# Nanobody substitutions against a Pseudocercospora thioredoxin domain-containing protein

Target, a thioredoxin domain-containing protein from Pseudocercospora: MAEDGFESESDFAKLLQTSGKNVLIYAYEGYIPPRAKDLAKMFSHTTISYMVDVAQHLEAEDYFGIIEVPTFIVYRNGEEIKRVLGMDPAGLESLLKILA

Starting nanobody, numbered sequentially along the chain: QVQLQESGGGLEQPGGSLRLSCATSGVTLSNYGVGWYRQAPGKQRELVATFVSSDYKLYADFVEGRFTISRDNAKNTVYLQMNGLRPEDTAVYYCHADYYDSSRRFVYDYWGQGTQVTVSS

The two are predicted to dock like this:
Amino acid sequence: MAEDGFESESDFAKLLQTSGKNVLIYAYEGYIPPRAKDLAKMFSHTTISYMVDVAQHLEAEDYFGIIEVPTFIVYRNGEEIKRVLGMDPAGLESLLKILA
Amino acid sequence: QVQLQESGGGLEQPGGSLRLSCATSGVTLSNYGVGWYRQAPGKQRELVATFVSSDYKLYADFVEGRFTISRDNAKNTVYLQMNGLRPEDTAVYYCHADYYDSSRRFVYDYWGQGTQVTVSS
Repeated sequence: MAEDGFESESDFAKLLQTSGKNVLIYAYEGYIPPRAKDLAKMFSHTTISYMVDVAQHLEAEDYFGIIEVPTFIVYRNGEEIKRVLGMDPAGLESLLKILA
Repeated sequence: QVQLQESGGGLEQPGGSLRLSCATSGVTLSNYGVGWYRQAPGKQRELVATFVSSDYKLYADFVEGRFTISRDNAKNTVYLQMNGLRPEDTAVYYCHADYYDSSRRFVYDYWGQGTQVTVSS
């Protein structure tokens, strides 16, 4: 299960580079749809996922540049490589193929 | 407004087949994440198969190529063709849909009532 406790900007940067896996950030407010959790779980062999409640972690909202929730962001070696606003099907397809 | 209605469950023998249907209303399937989950007694509900986009499908590892998710957008219906049934496939199967409403910046999700699949041992 992905962690949701981000404490500072330096913590964000370290987590984005951890383990050599993809890092998936799922930014949300309040509710996480079941499918979001299940999709993240399906790729746990290549990807570490973090569920970020932007209402409780305003610093994370600024750090990741969140302008809309939900937002999925994939990082690799600390670099953002894909971002999907909302639950856009075509965007999600592209993002998940990167995680495969 | 959104309603999901499953059908097609029943009792089967090991190795048998069933086709589950999920009739949807209030849903434009190309705009929704739709899929199938199952829950056996005493176990957590688990994803079986889902559409991510019109042409991109994902299956749980336990499916092992035995099940196929499909849809008919004109009929607003999602299907799960289940072949090679095993006793461990016994569960209530649920249709699930989610939708992001960008004007409200809000994700809605919906469950059907479920259909029982029983595979005799």

All structures and binding outcomes here were computed, not measured.

## Round 1: Y56K

Y56K gave a large predicted loss against the starting design. In the binder's CDR2, Tyr56 had lain against the target's helical residues Glu93, Leu96 and Lys97. Lysine reached only Glu93, and neighboring Val52 and Leu58 also lost contacts. A complementary charge apparently could not replace the broad ring.

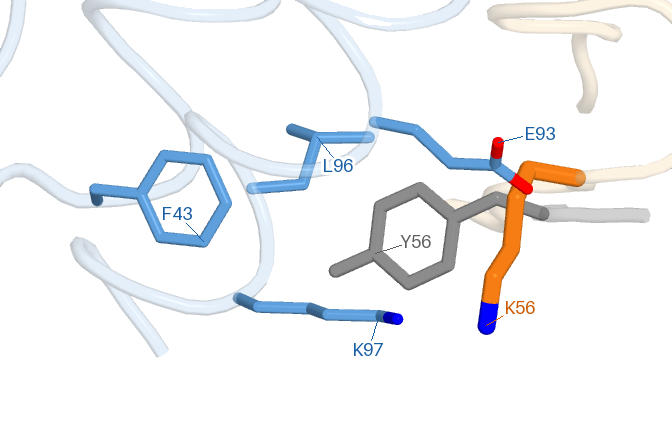
Y56K near target Phe43, Glu93, Leu96 and Lys97, with the old side chain gray, the new one orange and target residues blue. Dashes in these pictures mark polar contacts in a single prediction; the text goes by what most predictions agree on, which may be fewer bonds.

## Round 2: S53A and L58P

Together, S53A and L58P were expected to reduce affinity. Alanine gave up Ser53's hydrogen bond to target Glu93 and its contact with Pro89. Leu58 had covered target Met42 and Phe43, whereas proline met only Met42. Either CDR2 change could have been responsible.

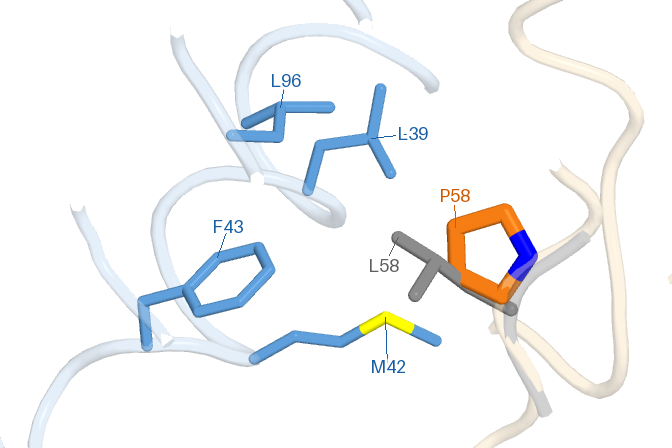
L58P with target Leu39, Met42, Phe43 and Leu96.

## Round 3: Y59Q and Y100H

Y59Q with Y100H was predicted to be beneficial and became the working design. Either residue at CDR2 position 59 only grazed target Met42. In CDR3, His100 lost tyrosine's hydrogen bond to target Glu68 but kept the one to the Val69 backbone, along with packing against Pro70, Gly86 and Met87.

Meanwhile, binder Arg105 gained salt bridges to target Glu29 and Glu61 and a contact with Val69. The smaller ring may have let CDR3 settle differently, although neither substitution was tested alone.

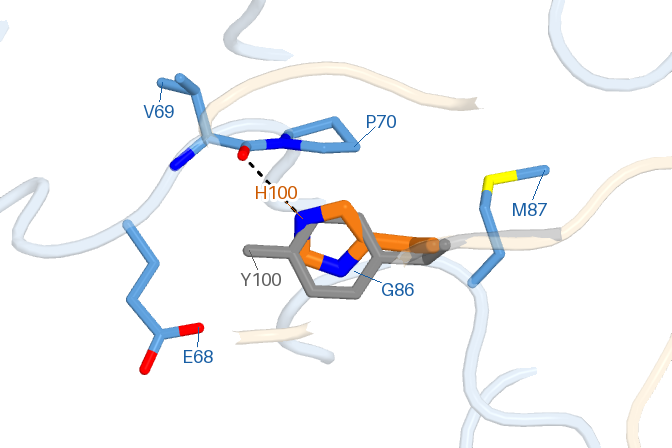
Y100H with target Glu68, Val69, Pro70, Gly86 and Met87.

## Round 4: S102V

S102V was predicted to be neutral and was not kept. Ser102 in CDR3 had only brushed target Glu68, and valine made no consistent contact, suggesting a peripheral position. A new hydrogen bond from the binder's Phe51 backbone to target Arg35 brought no evident benefit.

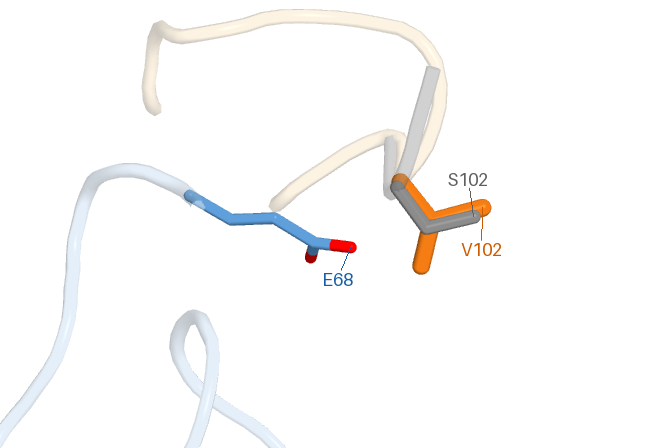
S102V with target Glu68.

## Round 5: V52L

V52L was expected to hurt considerably. Val52 in CDR2 had fitted against target Leu92, Glu93 and Leu96. Leucine kept Leu96 but otherwise met Arg35, Leu39 and Met42, while binder Tyr37 and His100 lost hydrogen bonds to the target backbone. The longer side chain probably disturbed a close fit.

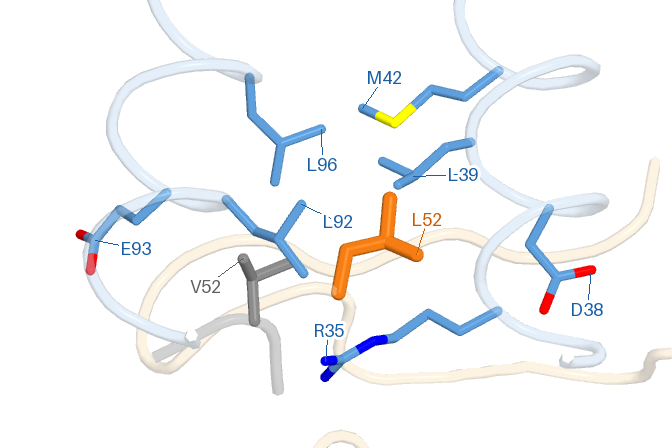
V52L with target Arg35, Asp38, Leu39, Met42, Leu92, Glu93 and Leu96.

## Round 6: V52L and Q59Y

Combining V52L with Q59Y also produced a large predicted loss. Leu52 touched target Arg35, Leu92 and Leu96 but not Glu93, and binder Tyr56 lost target Lys97. The restored Tyr59, like glutamine, scarcely reached target Met42 and did not rescue the leucine.

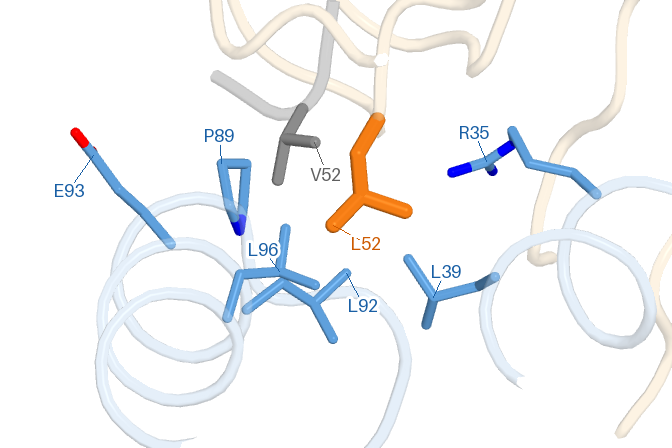
V52L with target Arg35, Leu39, Pro89, Leu92, Glu93 and Leu96.

## Round 7: Q59E and R104L

The pair Q59E and R104L was predicted to be deleterious. Before and after, binder position 59 only skimmed target Met42, and CDR3 position 104 only skimmed Val69, so the contacts did not explain the result. Both substitutions made the binder more negative, possibly a drawback against this acidic target.

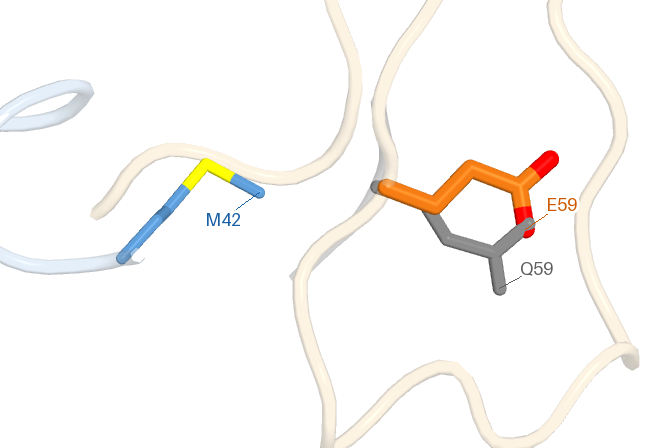
Q59E with target Met42.

## Round 8: Y56M and R105T

Y56M with R105T was expected to reduce affinity sharply. Methionine kept only target Glu93 of Tyr56's three partners. Thr105 still touched target Val69 but, being short and uncharged, could not form arginine's salt bridges to Glu29 and Glu61. Both changes may have contributed.

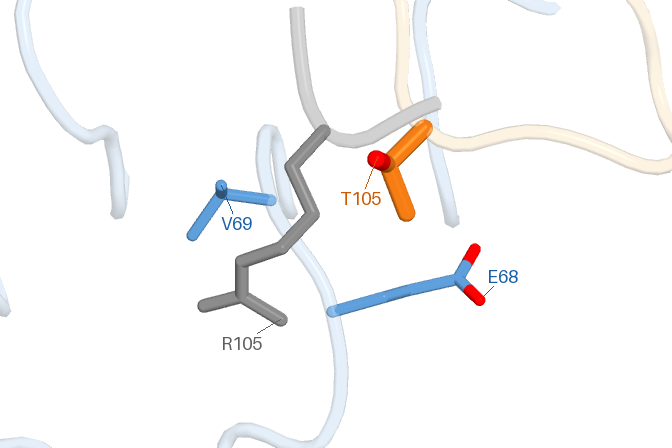
R105T with target Glu68 and Val69, the old binder laid onto the new pose.

## Round 9: Y56H

A large predicted loss followed Y56H. Histidine retained target Glu93 but let go of Leu96 and Lys97, and binder Val52 lost Glu93. A ring alone was apparently insufficient, and tyrosine's larger hydrophobic face seemed to matter.

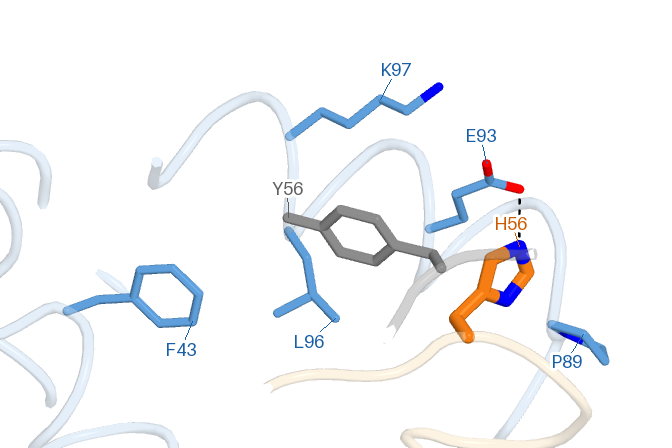
Y56H with target Phe43, Pro89, Glu93, Leu96 and Lys97.

## Round 10: V107G

V107G was predicted to be strongly deleterious. Val107 in CDR3 had nestled against the nonpolar target loop residues Pro33, Pro70 and Met87, whereas glycine made only glancing contact with Val69 and Pro70. Binder His100 also lost its hydrogen bond to the target's Val69 backbone, suggesting that valine helped seat the whole loop.

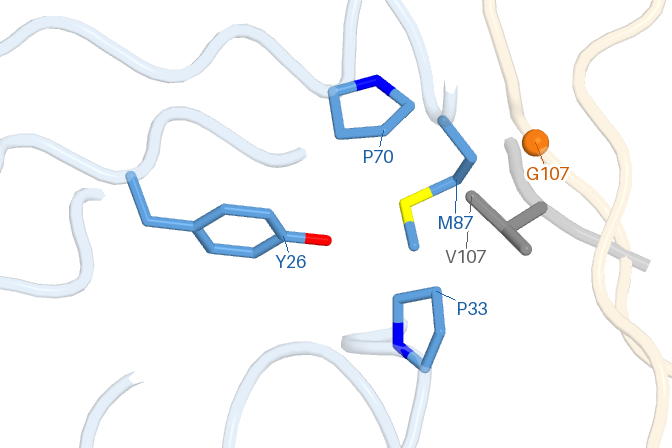
V107G with target Tyr26, Pro33, Pro70 and Met87.

## Round 11: V107T

V107T was expected to hurt, though less than glycine. Threonine, shaped much like valine, kept target Pro33 and Met87 but lost Pro70. Binder Ser102 gained a hydrogen bond to target Glu68, while Arg105 lost its salt bridge to Glu61. A hydroxyl probably suited this nonpolar patch less well than a methyl group.

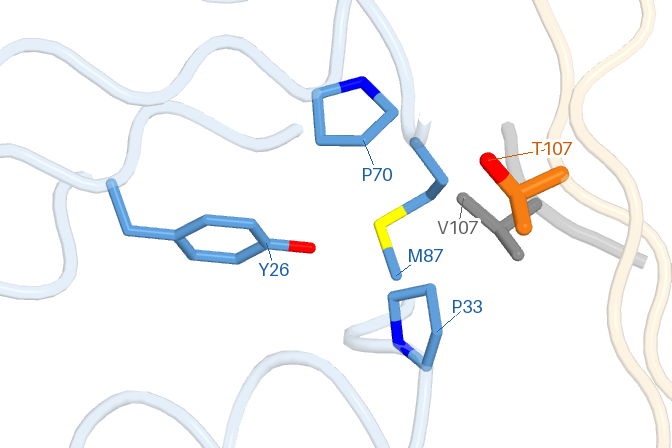
V107T with target Tyr26, Pro33, Pro70 and Met87.

## Round 12: V52L and S53F

For V52L with S53F, the predicted loss was large. Leu52 shifted to target Arg35 and Leu39. Phe53 spread across target Pro89, Leu92, Glu93 and Leu96 but could not make serine's hydrogen bond, and binder Tyr56 and Leu58 each lost a contact. Since V52L alone had fared similarly, phenylalanine's own effect remained unclear.

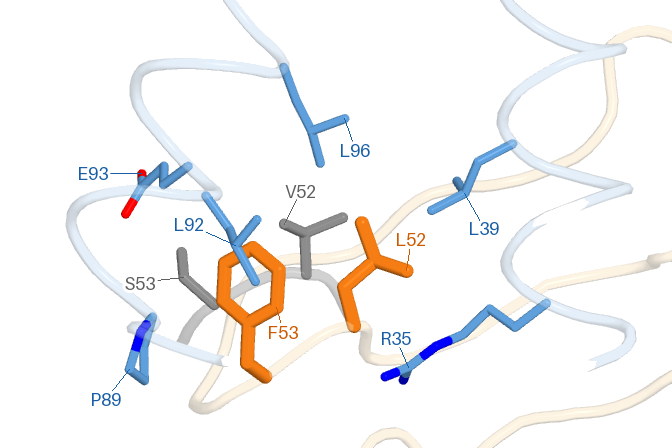
V52L and S53F with target Arg35, Leu39, Pro89, Leu92, Glu93 and Leu96.

## Round 13: Y56R

Y56R was expected to reduce affinity substantially. Arginine held only target Leu96 of tyrosine's three partners and formed no salt bridge with Glu93. Binder Asp55 came close to that like-charged glutamate, and Val52 slipped off target Leu92 and Glu93. Again, tyrosine seemed necessary to position CDR2.

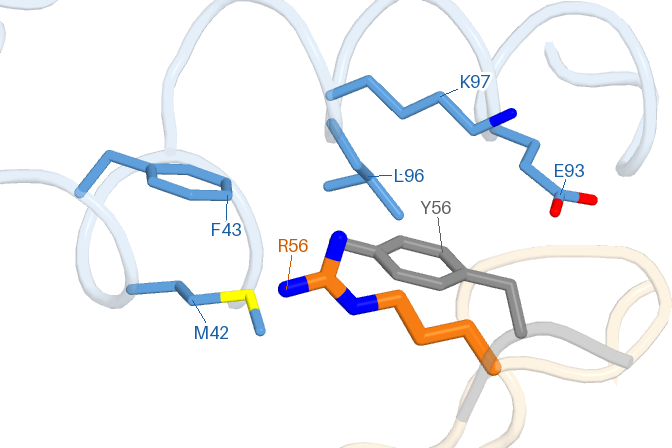
Y56R with target Met42, Phe43, Glu93, Leu96 and Lys97.

## Round 14: D98T

D98T brought a large predicted loss. Asp98 in CDR3 had formed a salt bridge with target Arg35, which threonine merely touched. Binder Thr50 and the Phe51 backbone gained hydrogen bonds to Arg35, but His100 and Arg105 each lost a polar contact. Neutral partners apparently could not replace the charge pair.

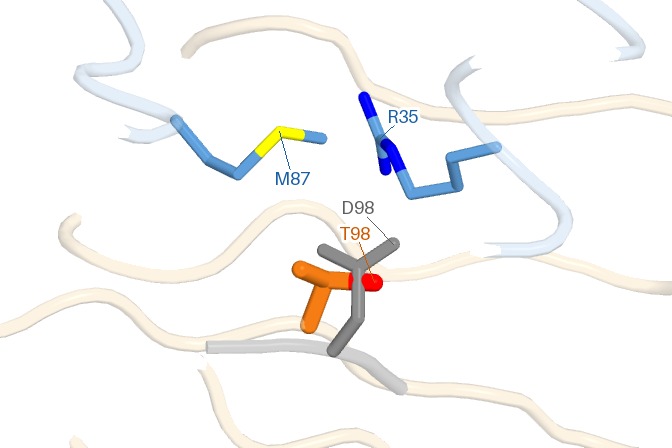
D98T with target Arg35 and Met87.

## Round 15: H96Y

H96Y was expected to enhance affinity and joined the working design. His96 in CDR3 had hardly reached target Pro34, whereas tyrosine packed against both Pro34 and Arg35, probably filling unused space. Binder Asp98 stopped packing against Arg35 but kept its salt bridge. The Phe51 backbone also bonded to Arg35, as it had without benefit in rounds 4 and 14.

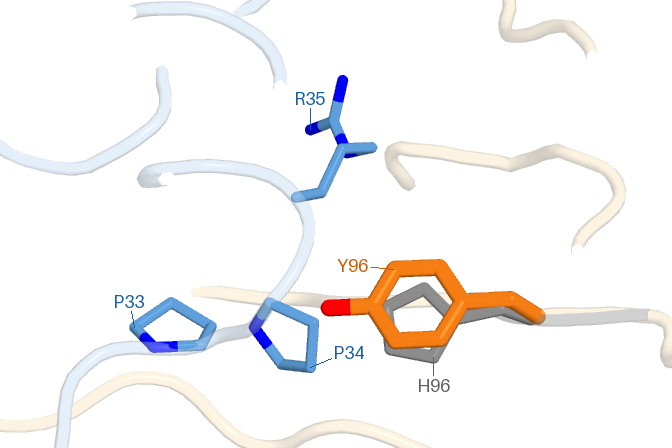
H96Y with target Pro33, Pro34 and Arg35.

## Round 16: R105Y and D109E

R105Y together with D109E was predicted to be deleterious. Tyr105 forfeited the salt bridges to target Glu29 and Glu61 and only grazed Val69. In CDR3, Glu109 preserved aspartate's hydrogen bond and packing with target Tyr31 and added Pro34, which binder Tyr37 lost. The missing salt bridges were a plausible cause, but were not isolated.

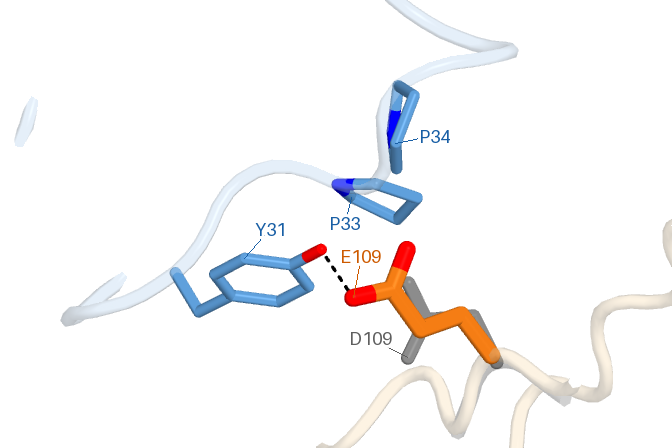
D109E with target Tyr31, Pro33 and Pro34.

## Round 17: Y96F

Y96F gave a predicted loss. Phenylalanine stayed against target Arg35, but both it and binder Tyr37 lost Pro34, while Asp98 regained packing with Arg35. Tyrosine's hydroxyl had shown no hydrogen bond to the target, so it may have helped through reach or ring placement.

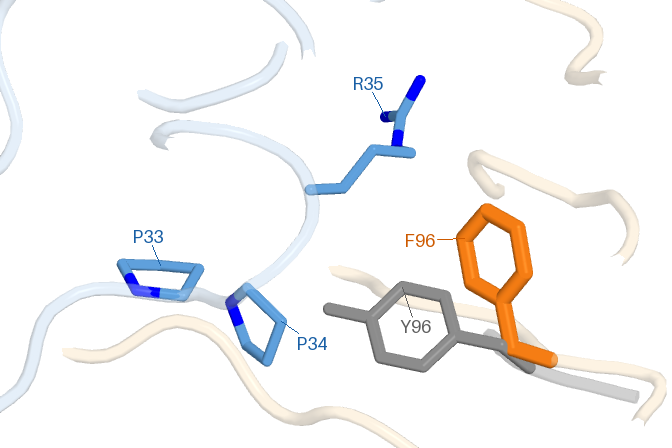
Y96F with target Pro33, Pro34 and Arg35.

## What the predictions favor

The best design came from round 15 and carried Y59Q, H96Y and Y100H. It had a confidently modelled interface and a large predicted gain over the start.

Final nanobody: QVQLQESGGGLEQPGGSLRLSCATSGVTLSNYGVGWYRQAPGKQRELVATFVSSDYKLQADFVEGRFTISRDNAKNTVYLQMNGLRPEDTAVYYCYADYHDSSRRFVYDYWGQGTQVTVSS

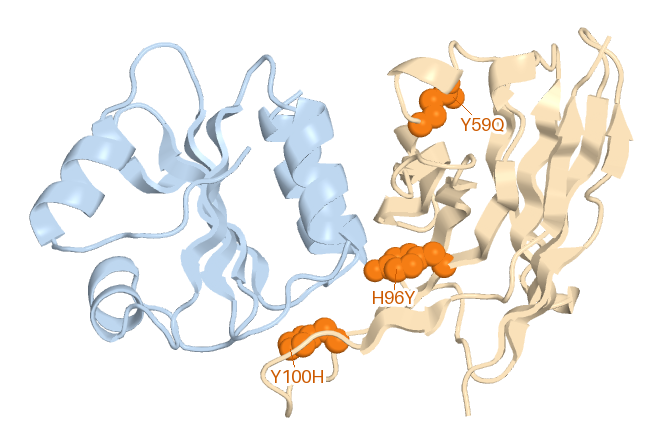
The final complex, with the target pale blue, the binder pale orange and side chains that differ from the start as orange spheres.

Against the target's helices, the predictions favored a compact Val52 and a broad Tyr56 around Glu93 and Leu96. Target Pro34 and Arg35 were best served by binder Tyr96 and the negative charge of Asp98, and the Pro33, Pro70 and Met87 patch by nonpolar Val107.

Evidence from paired substitutions was less direct. It supported a small hydrogen-bonding Ser53 by target Glu93, a hydrophobic Leu58 on Met42 and Phe43, His100 at the Val69 backbone, and a positive Arg105 between Glu29 and Glu61. Binder Asp109 engaged target Tyr31, and the untested framework residues Tyr37, Leu47 and Trp111 completed the interface along the Pro34 to Met42 stretch.

The predictions argued against lengthening Val52, exchanging Tyr56 for a flexible or smaller side chain, neutralizing Asp98, removing Tyr96's hydroxyl, or making position 107 tiny or polar.